The target is a ferric uptake regulator family protein from Mucilaginibacter.

Target sequence: MRDLINEIKLRPISQVILKYLMDHREPVDAETIWLDVKANGATFSIGSIYGHLKRMEDAGIIVKVPKTDRKALYQYISSNA

Starting nanobody, numbered sequentially rather than by an antibody scheme: EVQLLESGGGEVQPGGSLRLSCAASGFTVSISLMSWYRQAPGKQREWVSIIMPDGNLFYAESVKGRFTISRDNAKNTLYLQMSSLRAEDTAVYYCARTEVFYDDDGDIVTRIYWGQGTLVTVKP

Folding the sequences together gives this model.
Amino acid sequence: MRDLINEIKLRPISQVILKYLMDHREPVDAETIWLDVKANGATFSIGSIYGHLKRMEDAGIIVKVPKTDRKALYQYISSNA
Amino acid sequence: EVQLLESGGGEVQPGGSLRLSCAASGFTVSISLMSWYRQAPGKQREWVSIIMPDGNLFYAESVKGRFTISRDNAKNTLYLQMSSLRAEDTAVYYCARTEVFYDDDGDIVTRIYWGQGTLVTVKP
């Protein structure tokens, strides 16, 4: 029998990143997310941000937007209009 | 009770087309975050396409230009029009509804409701 409902509590750093993306609705690159989140007190390496973003993308709550200048951009997918 | 029922899968030749449907009940498709996912044999389930409540559409790079997500509000139904199908598109396709909410501790939780899936086989 397949599980028809999955619930996942986001890891603490992932929640900080997602809250940032919820507040900044336009697409934004990973380095900008890292710098802005770090400026607001969170500490984690720039290298670890891609793991957090990948996990959230796999969960369907953010998307990569096609890049225009070699950078992948990330955007929160609102469940409300 | 949230329910999602996929249909429209089947066998098709390379280059062919199929339209998948997802009949929804217990919630309103037009104001929900709706997605299609797929899982190929031996692979992890992967995101294919998303339609947001505001009508914005997103596609995985591997399907962009070949697949079109849409919805019919009167029928409360989500669609995936697939064209130019390839062997690598062979998978079970799942309809999904995603919610994001805060729990009692203030932590962010994602909840995904899945359909049962519909098999698409692209023959060699």
């Amino acid at each position: 029998m397949r599980d028809l409902i999955n619930e996942i509590k986001l890891r603490p750093i992932s929640q900080v990143i997602l809250k940032y993306l919820m507040d900044h609705r336009e697409p934004v690159d990973a380095e900008t997310i890292w710098l802005d989140v770090k400026a607001n007190g969170a500490t984690f390496s720039i290298g670890s941000i891609y793991g957090h973003l990948k996990r959230m993308e796999d969960a369907g709550i953010i998307v990569k937007v096609p890049k225009t200048d070699r950078k992948a951009l990330y955007q929160y997918i609102s469940s409300n209009a | 009770e949230v329910q999602l029922l996929e249909s429209g899968g089947g066998e098709v030749q390379p280059g062919g087309s199929l339209r998948l449907s997802c009949a929804a009940s217990g919630f309103t498709v037009s104001i929900s975050l709706m997605s299609w996912y797929r899982q190929a044999p031996g692979k992890q389930r992967e995101w294919v396409s998303i339609i947001m409540p505001d009508g914005n559409l997103f596609y995985a790079e591997s399907v962009k230009g070949r697949f079109t997500i849409s919805r019919d509000n009167a029928k409360n139904t989500l669609y995936l029009q697939m064209s130019s199908l390839r062997a690598e598109d062979t998978a079970v396709y799942y309809c999904a509804r995603t919610e994001v909410f805060y729990d009692d501790d203030g932590d962010i939780v994602t909840r995904i409701y899945w359909g049962q899936g519909t098999l698409v086989t692209v023959k060699p």

Every structure and binding outcome here comes from prediction, not measurement.

Q: What does L33S, in the binder's CDR1, do?

A: Predicted affinity stays about the same, so the starting sequence remains the working design, the one each candidate is built on and compared with. The serine hydrogen-bonds to the backbone of target S78. The starting nanobody has no reliably modelled binding position, so we cannot tell what the leucine was doing before.

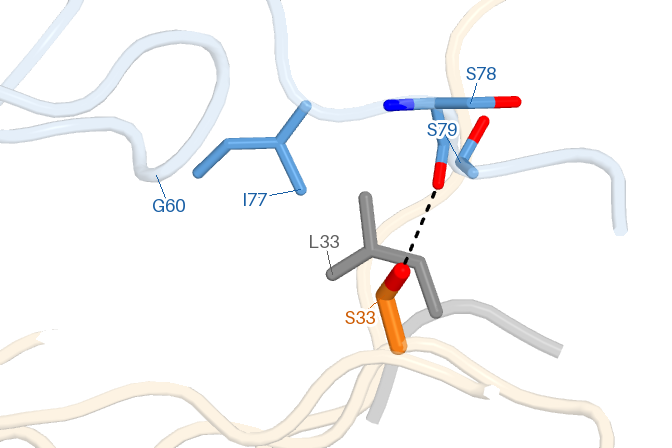
L33S beside target G60, I77, S78 and S79, with the old side chain in gray, the new one in orange and target residues in blue. In every panel, a dashed line is a polar contact in that particular model; the discussion ignores those that don't recur across predictions.

Q: How about F58D in CDR2 together with D107A in CDR3?

A: The pair is a predicted loss and is dropped. One change swaps an aromatic ring for a negative charge, and the other removes a negative charge. Neither design can be placed on the target with confidence, so contacts offer no explanation.

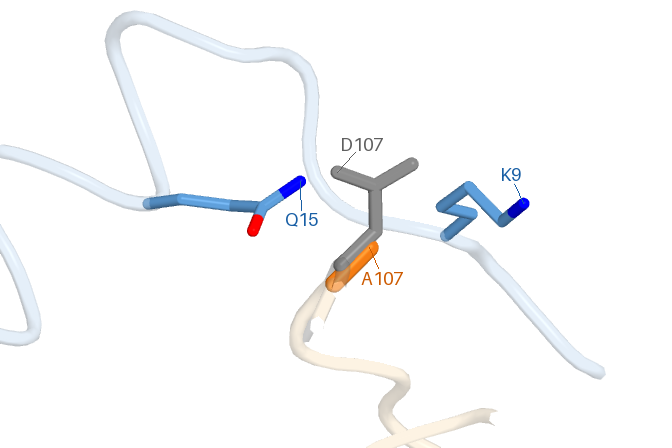
D107A with target K9 and Q15.

Q: What if the CDR3 neighbours change together, as Y102W and D103A?

A: This is also expected to reduce affinity, and the working design stands. The candidate enlarges a ring and trims an acidic side chain to a methyl group. The binding geometry is still uncertain, and neither change can be singled out.

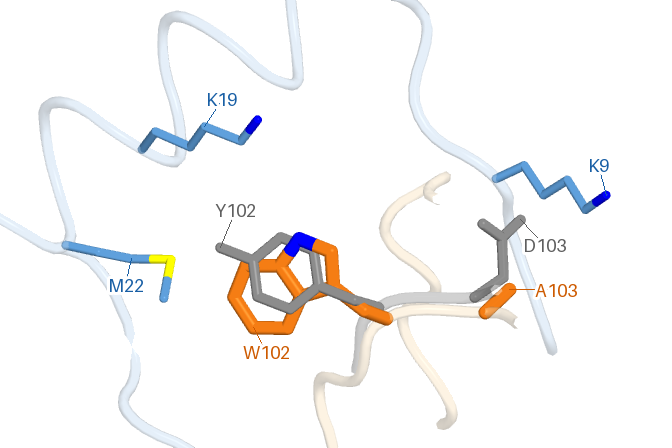
Y102W and D103A with target K9, K19 and M22.

Q: What comes of T110I, further along CDR3?

A: It brings a predicted gain and enters the working design. The nanobody now has a well-defined place on the target. I110 makes a backbone-to-backbone hydrogen bond with target I8, while its side chain rests against target L10, A59 and I61.

Threonine and isoleucine are both beta-branched, a shape that suits an extended strand, but isoleucine is larger and has no hydroxyl. That probably makes it a better match for this greasy patch.

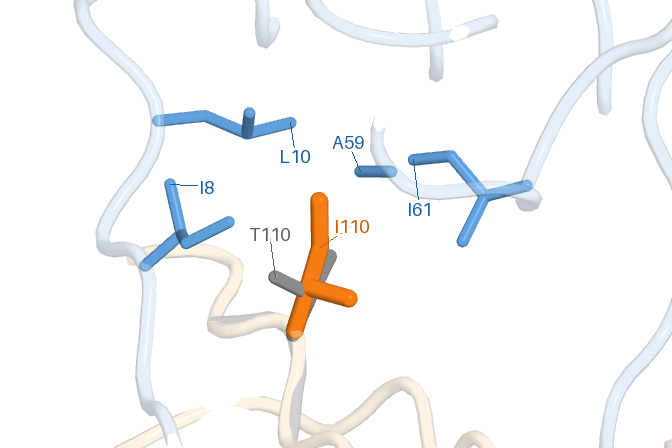
T110I among target I8, L10, A59 and I61.

Q: How does the binder respond to L33W in CDR1 plus V100Y in CDR3?

A: With a large predicted loss, so neither is kept. In the working design, L33 lies against target I77 and S79, and V100 touches target I61. With two aromatic rings in their place, the model no longer settles on a complex. Crowding is a reasonable guess, though it could arise at either site.

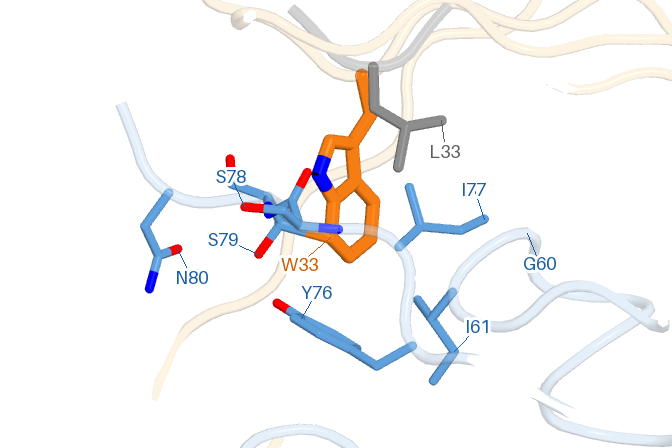
L33W with target G60, I61 and the stretch from Y76 to N80.

Q: What happens with I108T in CDR3?

A: Affinity is expected to fall, and isoleucine stays. I108 reaches target L10 and the helix residues Q15, L18 and K19. Threonine keeps the backbone bond to target L10 and still touches L10 and Q15, but loses L18 and K19. Hydrogen bonds to target Q15 also disappear, both from this position's backbone and from binder D107. The site seems to need a longer nonpolar side chain to span the gap from loop to helix.

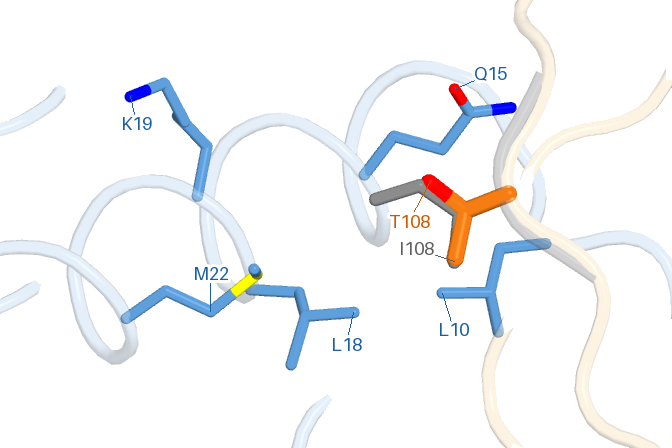
I108T with target L10, Q15, L18, K19 and M22.

Q: What do two histidines in CDR3, V109H and I112H, do?

A: Together they are expected to enhance affinity, and both are carried forward. Where V109 only touched target E7, H109 hydrogen-bonds to it and also contacts target I8 and K9. H112 preserves isoleucine's backbone pairing with target N6 and its contact with target A59, and adds a hydrogen bond to the A59 backbone.

The neighbours adjust too. Binder F101 now meets target E7, and binder I110 packs against target I8. Binder D107 trades its hydrogen bond to target Q15 for simple contact, and binder D103 loses a salt bridge with target K9. Histidine's ability to both pack and hydrogen-bond may explain the net benefit, but this candidate alone cannot divide the credit.

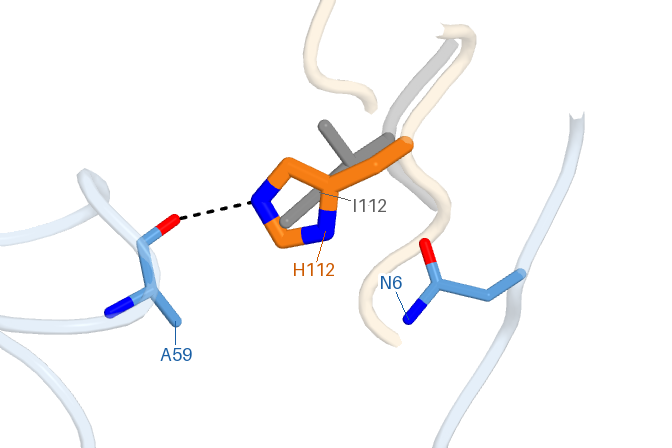
I112H next to target N6 and A59.

Q: What if H112I restores the isoleucine while H109 stays?

A: The result is a predicted loss, so H112 is retained. Isoleucine still pairs with the backbone of target N6 and touches target A59, but its side chain cannot hydrogen-bond to the A59 backbone. This isolates a contribution from H112, most likely through that bond. Whether H109 helps by itself remains open.

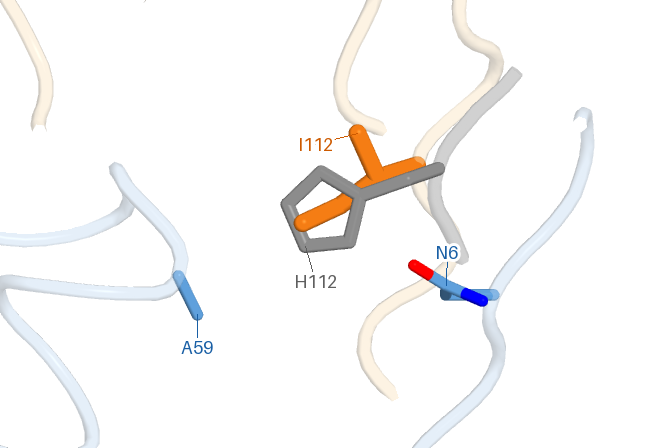
H112I next to target N6 and A59.

Q: How does I110W fare in CDR3?

A: It is expected to reduce affinity sharply and is set aside. I110 sits among target I8, L10 and I61, whereas the tryptophan candidate has no dependable binding geometry. The double ring is probably too big for this space, and it may push apart the backbone pairing with target I8.

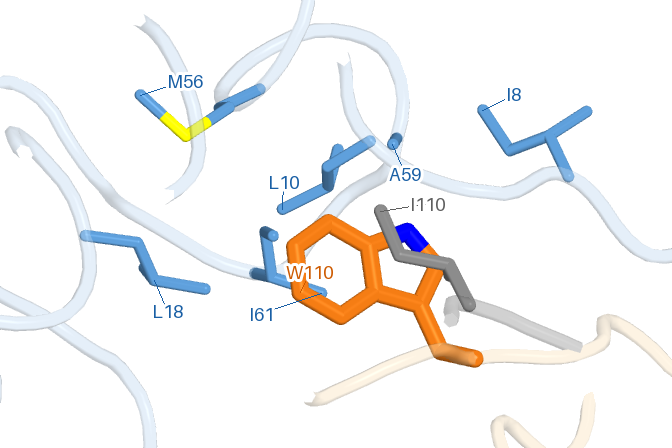
I110W laid onto the earlier design's pose, with target I8, L10, L18, M56, A59 and I61.

Q: And Y113S, at the end of CDR3?

A: The prediction is essentially unchanged, and the working design keeps its tyrosine. Y113 leans on target I5, while serine only grazes target L4 and I5. A hydrogen bond from the backbone of binder V100 to target S79 goes as well. Neither that bond nor the ring appears to carry much weight.

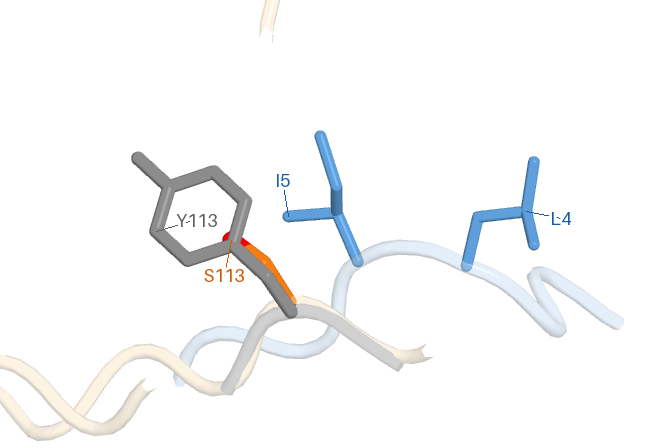
Y113S beside target L4 and I5.

Q: What about I110L, which swaps one isomer for another?

A: It gives a predicted loss, so I110 stays. Leucine holds the backbone bond to target I8 and the contacts with target L10 and I61, but no longer packs against I8. Binder V100 also loses its packing on target I61, and binder R111 its packing on target E7, although framework Y37 gains a hydrogen bond to the backbone of target G60.

Taken with threonine and tryptophan, this suggests that position 110 needs a nonpolar side chain of moderate size, branched close to the backbone.

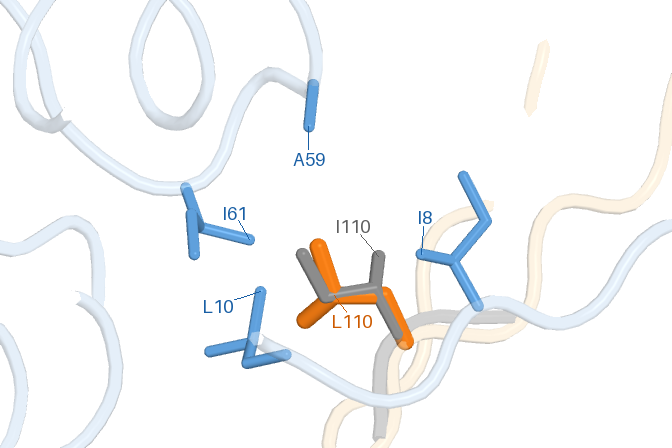
I110L among target I8, L10, A59 and I61.

Q: What follows from combining I108W and H109Q in CDR3?

A: A large predicted loss follows, and both are discarded. I108 had bridged target L10 and the nearby helix, and H109 had hydrogen-bonded to target E7. The candidate cannot be positioned reliably. Tryptophan may overfill the space at 108, but its effect cannot be separated from that of the glutamine.

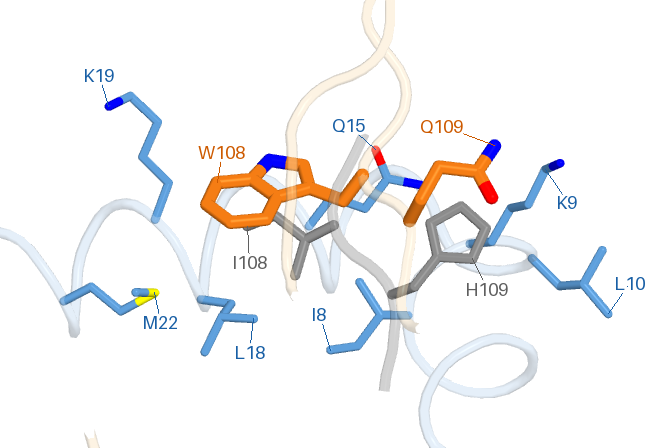
I108W and H109Q with target I8, K9, L10, Q15, L18, K19 and M22.

Q: What does D107N, which removes a charge from CDR3, do?

A: It comes out about even in predicted affinity, so D107 remains. Both side chains touch target K9 and Q15. Aspartate forms a salt bridge with that lysine, while asparagine hydrogen-bonds to the glutamine instead. One polar interaction plausibly makes up for the other.

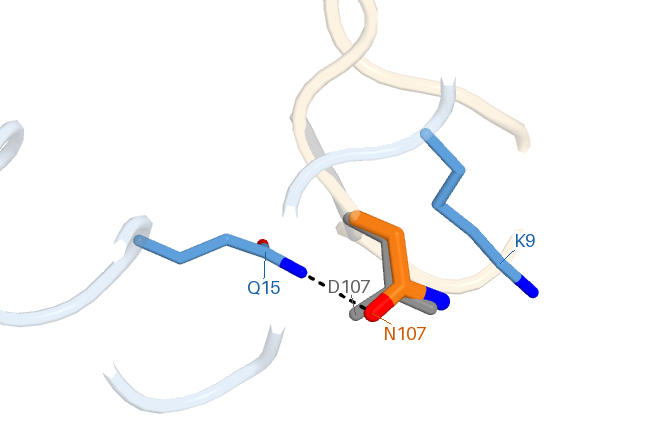
D107N with target K9 and Q15.

Q: How do I108N and Y113F, both in CDR3, work out?

A: They are expected to reduce affinity greatly, and neither is adopted. No trustworthy complex emerges, so there are no new contacts to inspect. Phenylalanine retains the ring that lay against target I5, and position 113 already tolerates serine. Suspicion therefore falls on putting a polar amide where I108 met target L10 and L18, though that change is not tested alone.

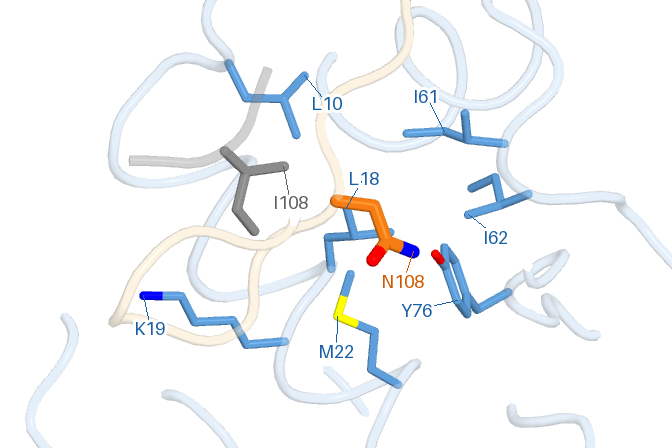
I108N laid onto the earlier design's pose, with target residues including L10, L18, K19 and M22.

Q: What is the effect of D107T with R111N in CDR3?

A: This candidate is a large predicted loss and goes no further. The working design has salt bridges from D107 to target K9 and from R111 to target E7, with R111 also lying along target I5. Both charges are now gone, and the binding position becomes uncertain. Since D107N is tolerated, losing the arginine may matter more, but threonine at 107 could have its own cost.

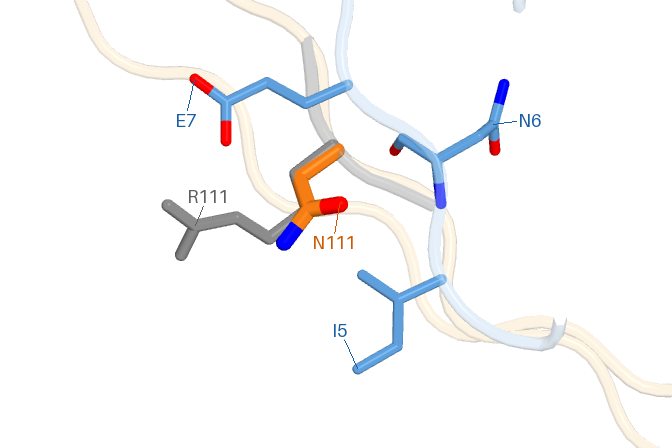
R111N laid onto the earlier design's pose, with target I5, N6 and E7.

Q: Where does V100T in CDR3 leave things?

A: Roughly where they were in predicted affinity, and valine is kept. Threonine preserves the backbone hydrogen bond to target S79 but gives up the contact with target I61. That contact seems dispensable, at least when the replacement has a similar size and shape.

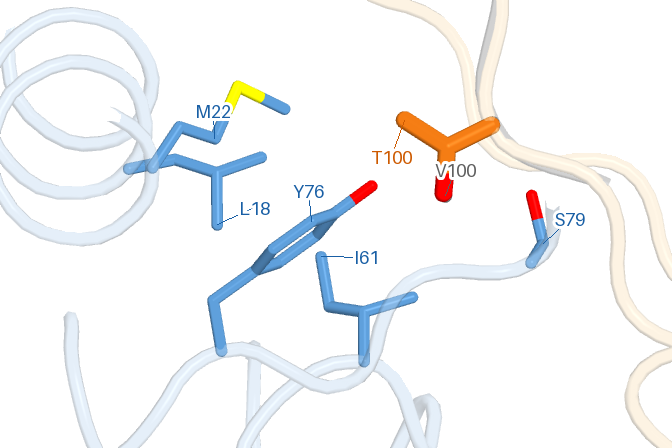
V100T with target L18, M22, I61, Y76 and S79.

Q: What about a bigger ring in CDR3, with Y113W?

A: There is no clear predicted gain or loss, so Y113 stays. Tryptophan rests on target I5 just as tyrosine does. With serine, tyrosine and tryptophan all faring alike, side-chain size appears to matter little here.

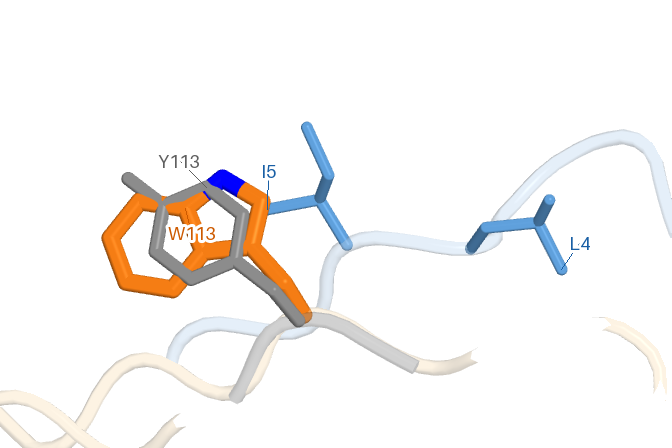
Y113W beside target L4 and I5.

Q: What does M52N do in CDR2?

A: It produces a large predicted gain and joins the working design. Methionine lay against target I77 and S78, whereas the shorter asparagine hydrogen-bonds to the backbone of I77. Framework W47 also gains a hydrogen bond to the backbone of target E57, while binder L33 and V100 lose a contact and a backbone hydrogen bond, respectively, with target S79.

A compact amide may suit the exposed backbone of this target loop better than a long, flexible chain, letting the nanobody settle a little differently.

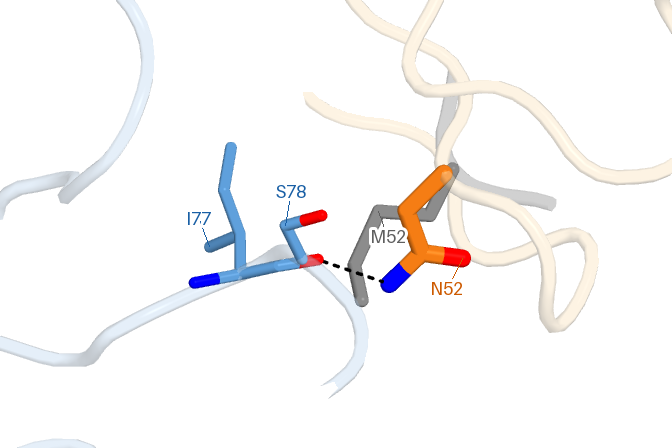
M52N next to target I77 and S78.

Q: How does N52R compare at the same position?

A: Arginine is expected to reduce affinity substantially, so N52 is retained. It touches target I77 without making the backbone hydrogen bond, and the bond from binder W47 to target E57 vanishes too. Polarity alone is apparently not enough: like methionine, arginine may be too long for the fit that asparagine allows.

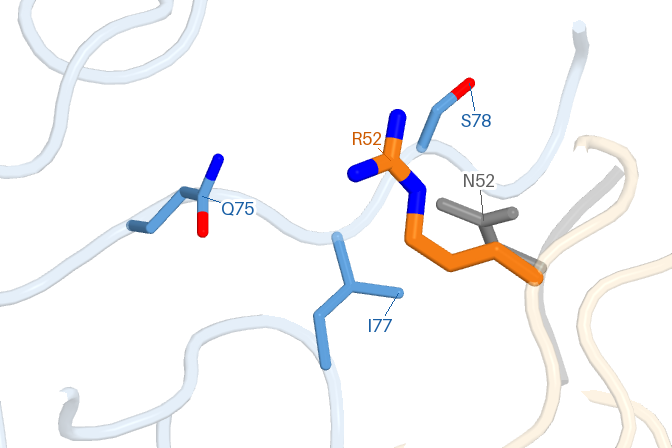
N52R with target Q75, I77 and S78.

The best design of the series carries M52N, V109H, T110I and I112H. It has a confidently modelled interface and shows a large predicted gain over the start.

Final sequence: EVQLLESGGGEVQPGGSLRLSCAASGFTVSISLMSWYRQAPGKQREWVSIINPDGNLFYAESVKGRFTISRDNAKNTLYLQMSSLRAEDTAVYYCARTEVFYDDDGDIHIRHYWGQGTLVTVKP

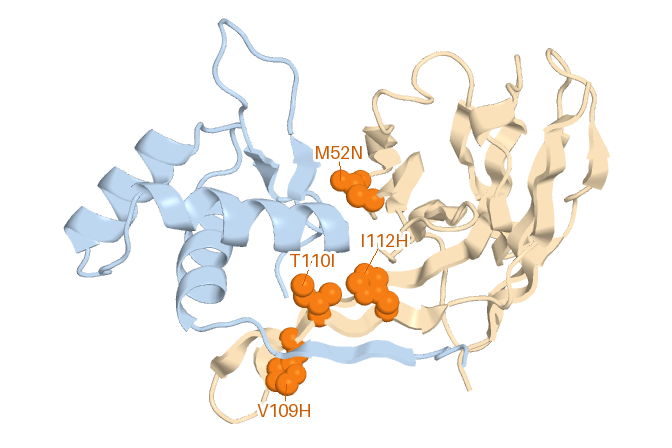
The whole final complex, with the target in pale blue, the binder in pale orange and the side chains that differ from the start as orange spheres.

For this target, the predictions favor a binder that runs alongside its N-terminal strand. Binder I108, I110, H112 and W114 pair backbone to backbone with target L10, I8, N6 and L4, respectively. Along that stretch, isoleucine is preferred at 108 to reach the target's helix, and at 110 to fit among target I8, L10 and I61. Histidine at 112 adds a hydrogen bond to the backbone of target A59. Polar binder residues fill in between, with H109 and R111 engaging target E7, and either aspartate or asparagine at 107 meeting target K9 and Q15.

Outside CDR3, the predictions favor a short amide at binder position 52 to bond with the backbone of target I77, a residue that binder L33, I50 and F58 also pack against. Binder position 113 is permissive, and 100 accepts threonine as well as valine.

The predictions argue against threonine at 108, against threonine, leucine or tryptophan at 110, and against long side chains at 52. More tentatively, because the evidence comes from paired changes, they also disfavor tryptophan or asparagine at 108, bulky rings at both 33 and 100, and removing the charges at 107 and 111 together.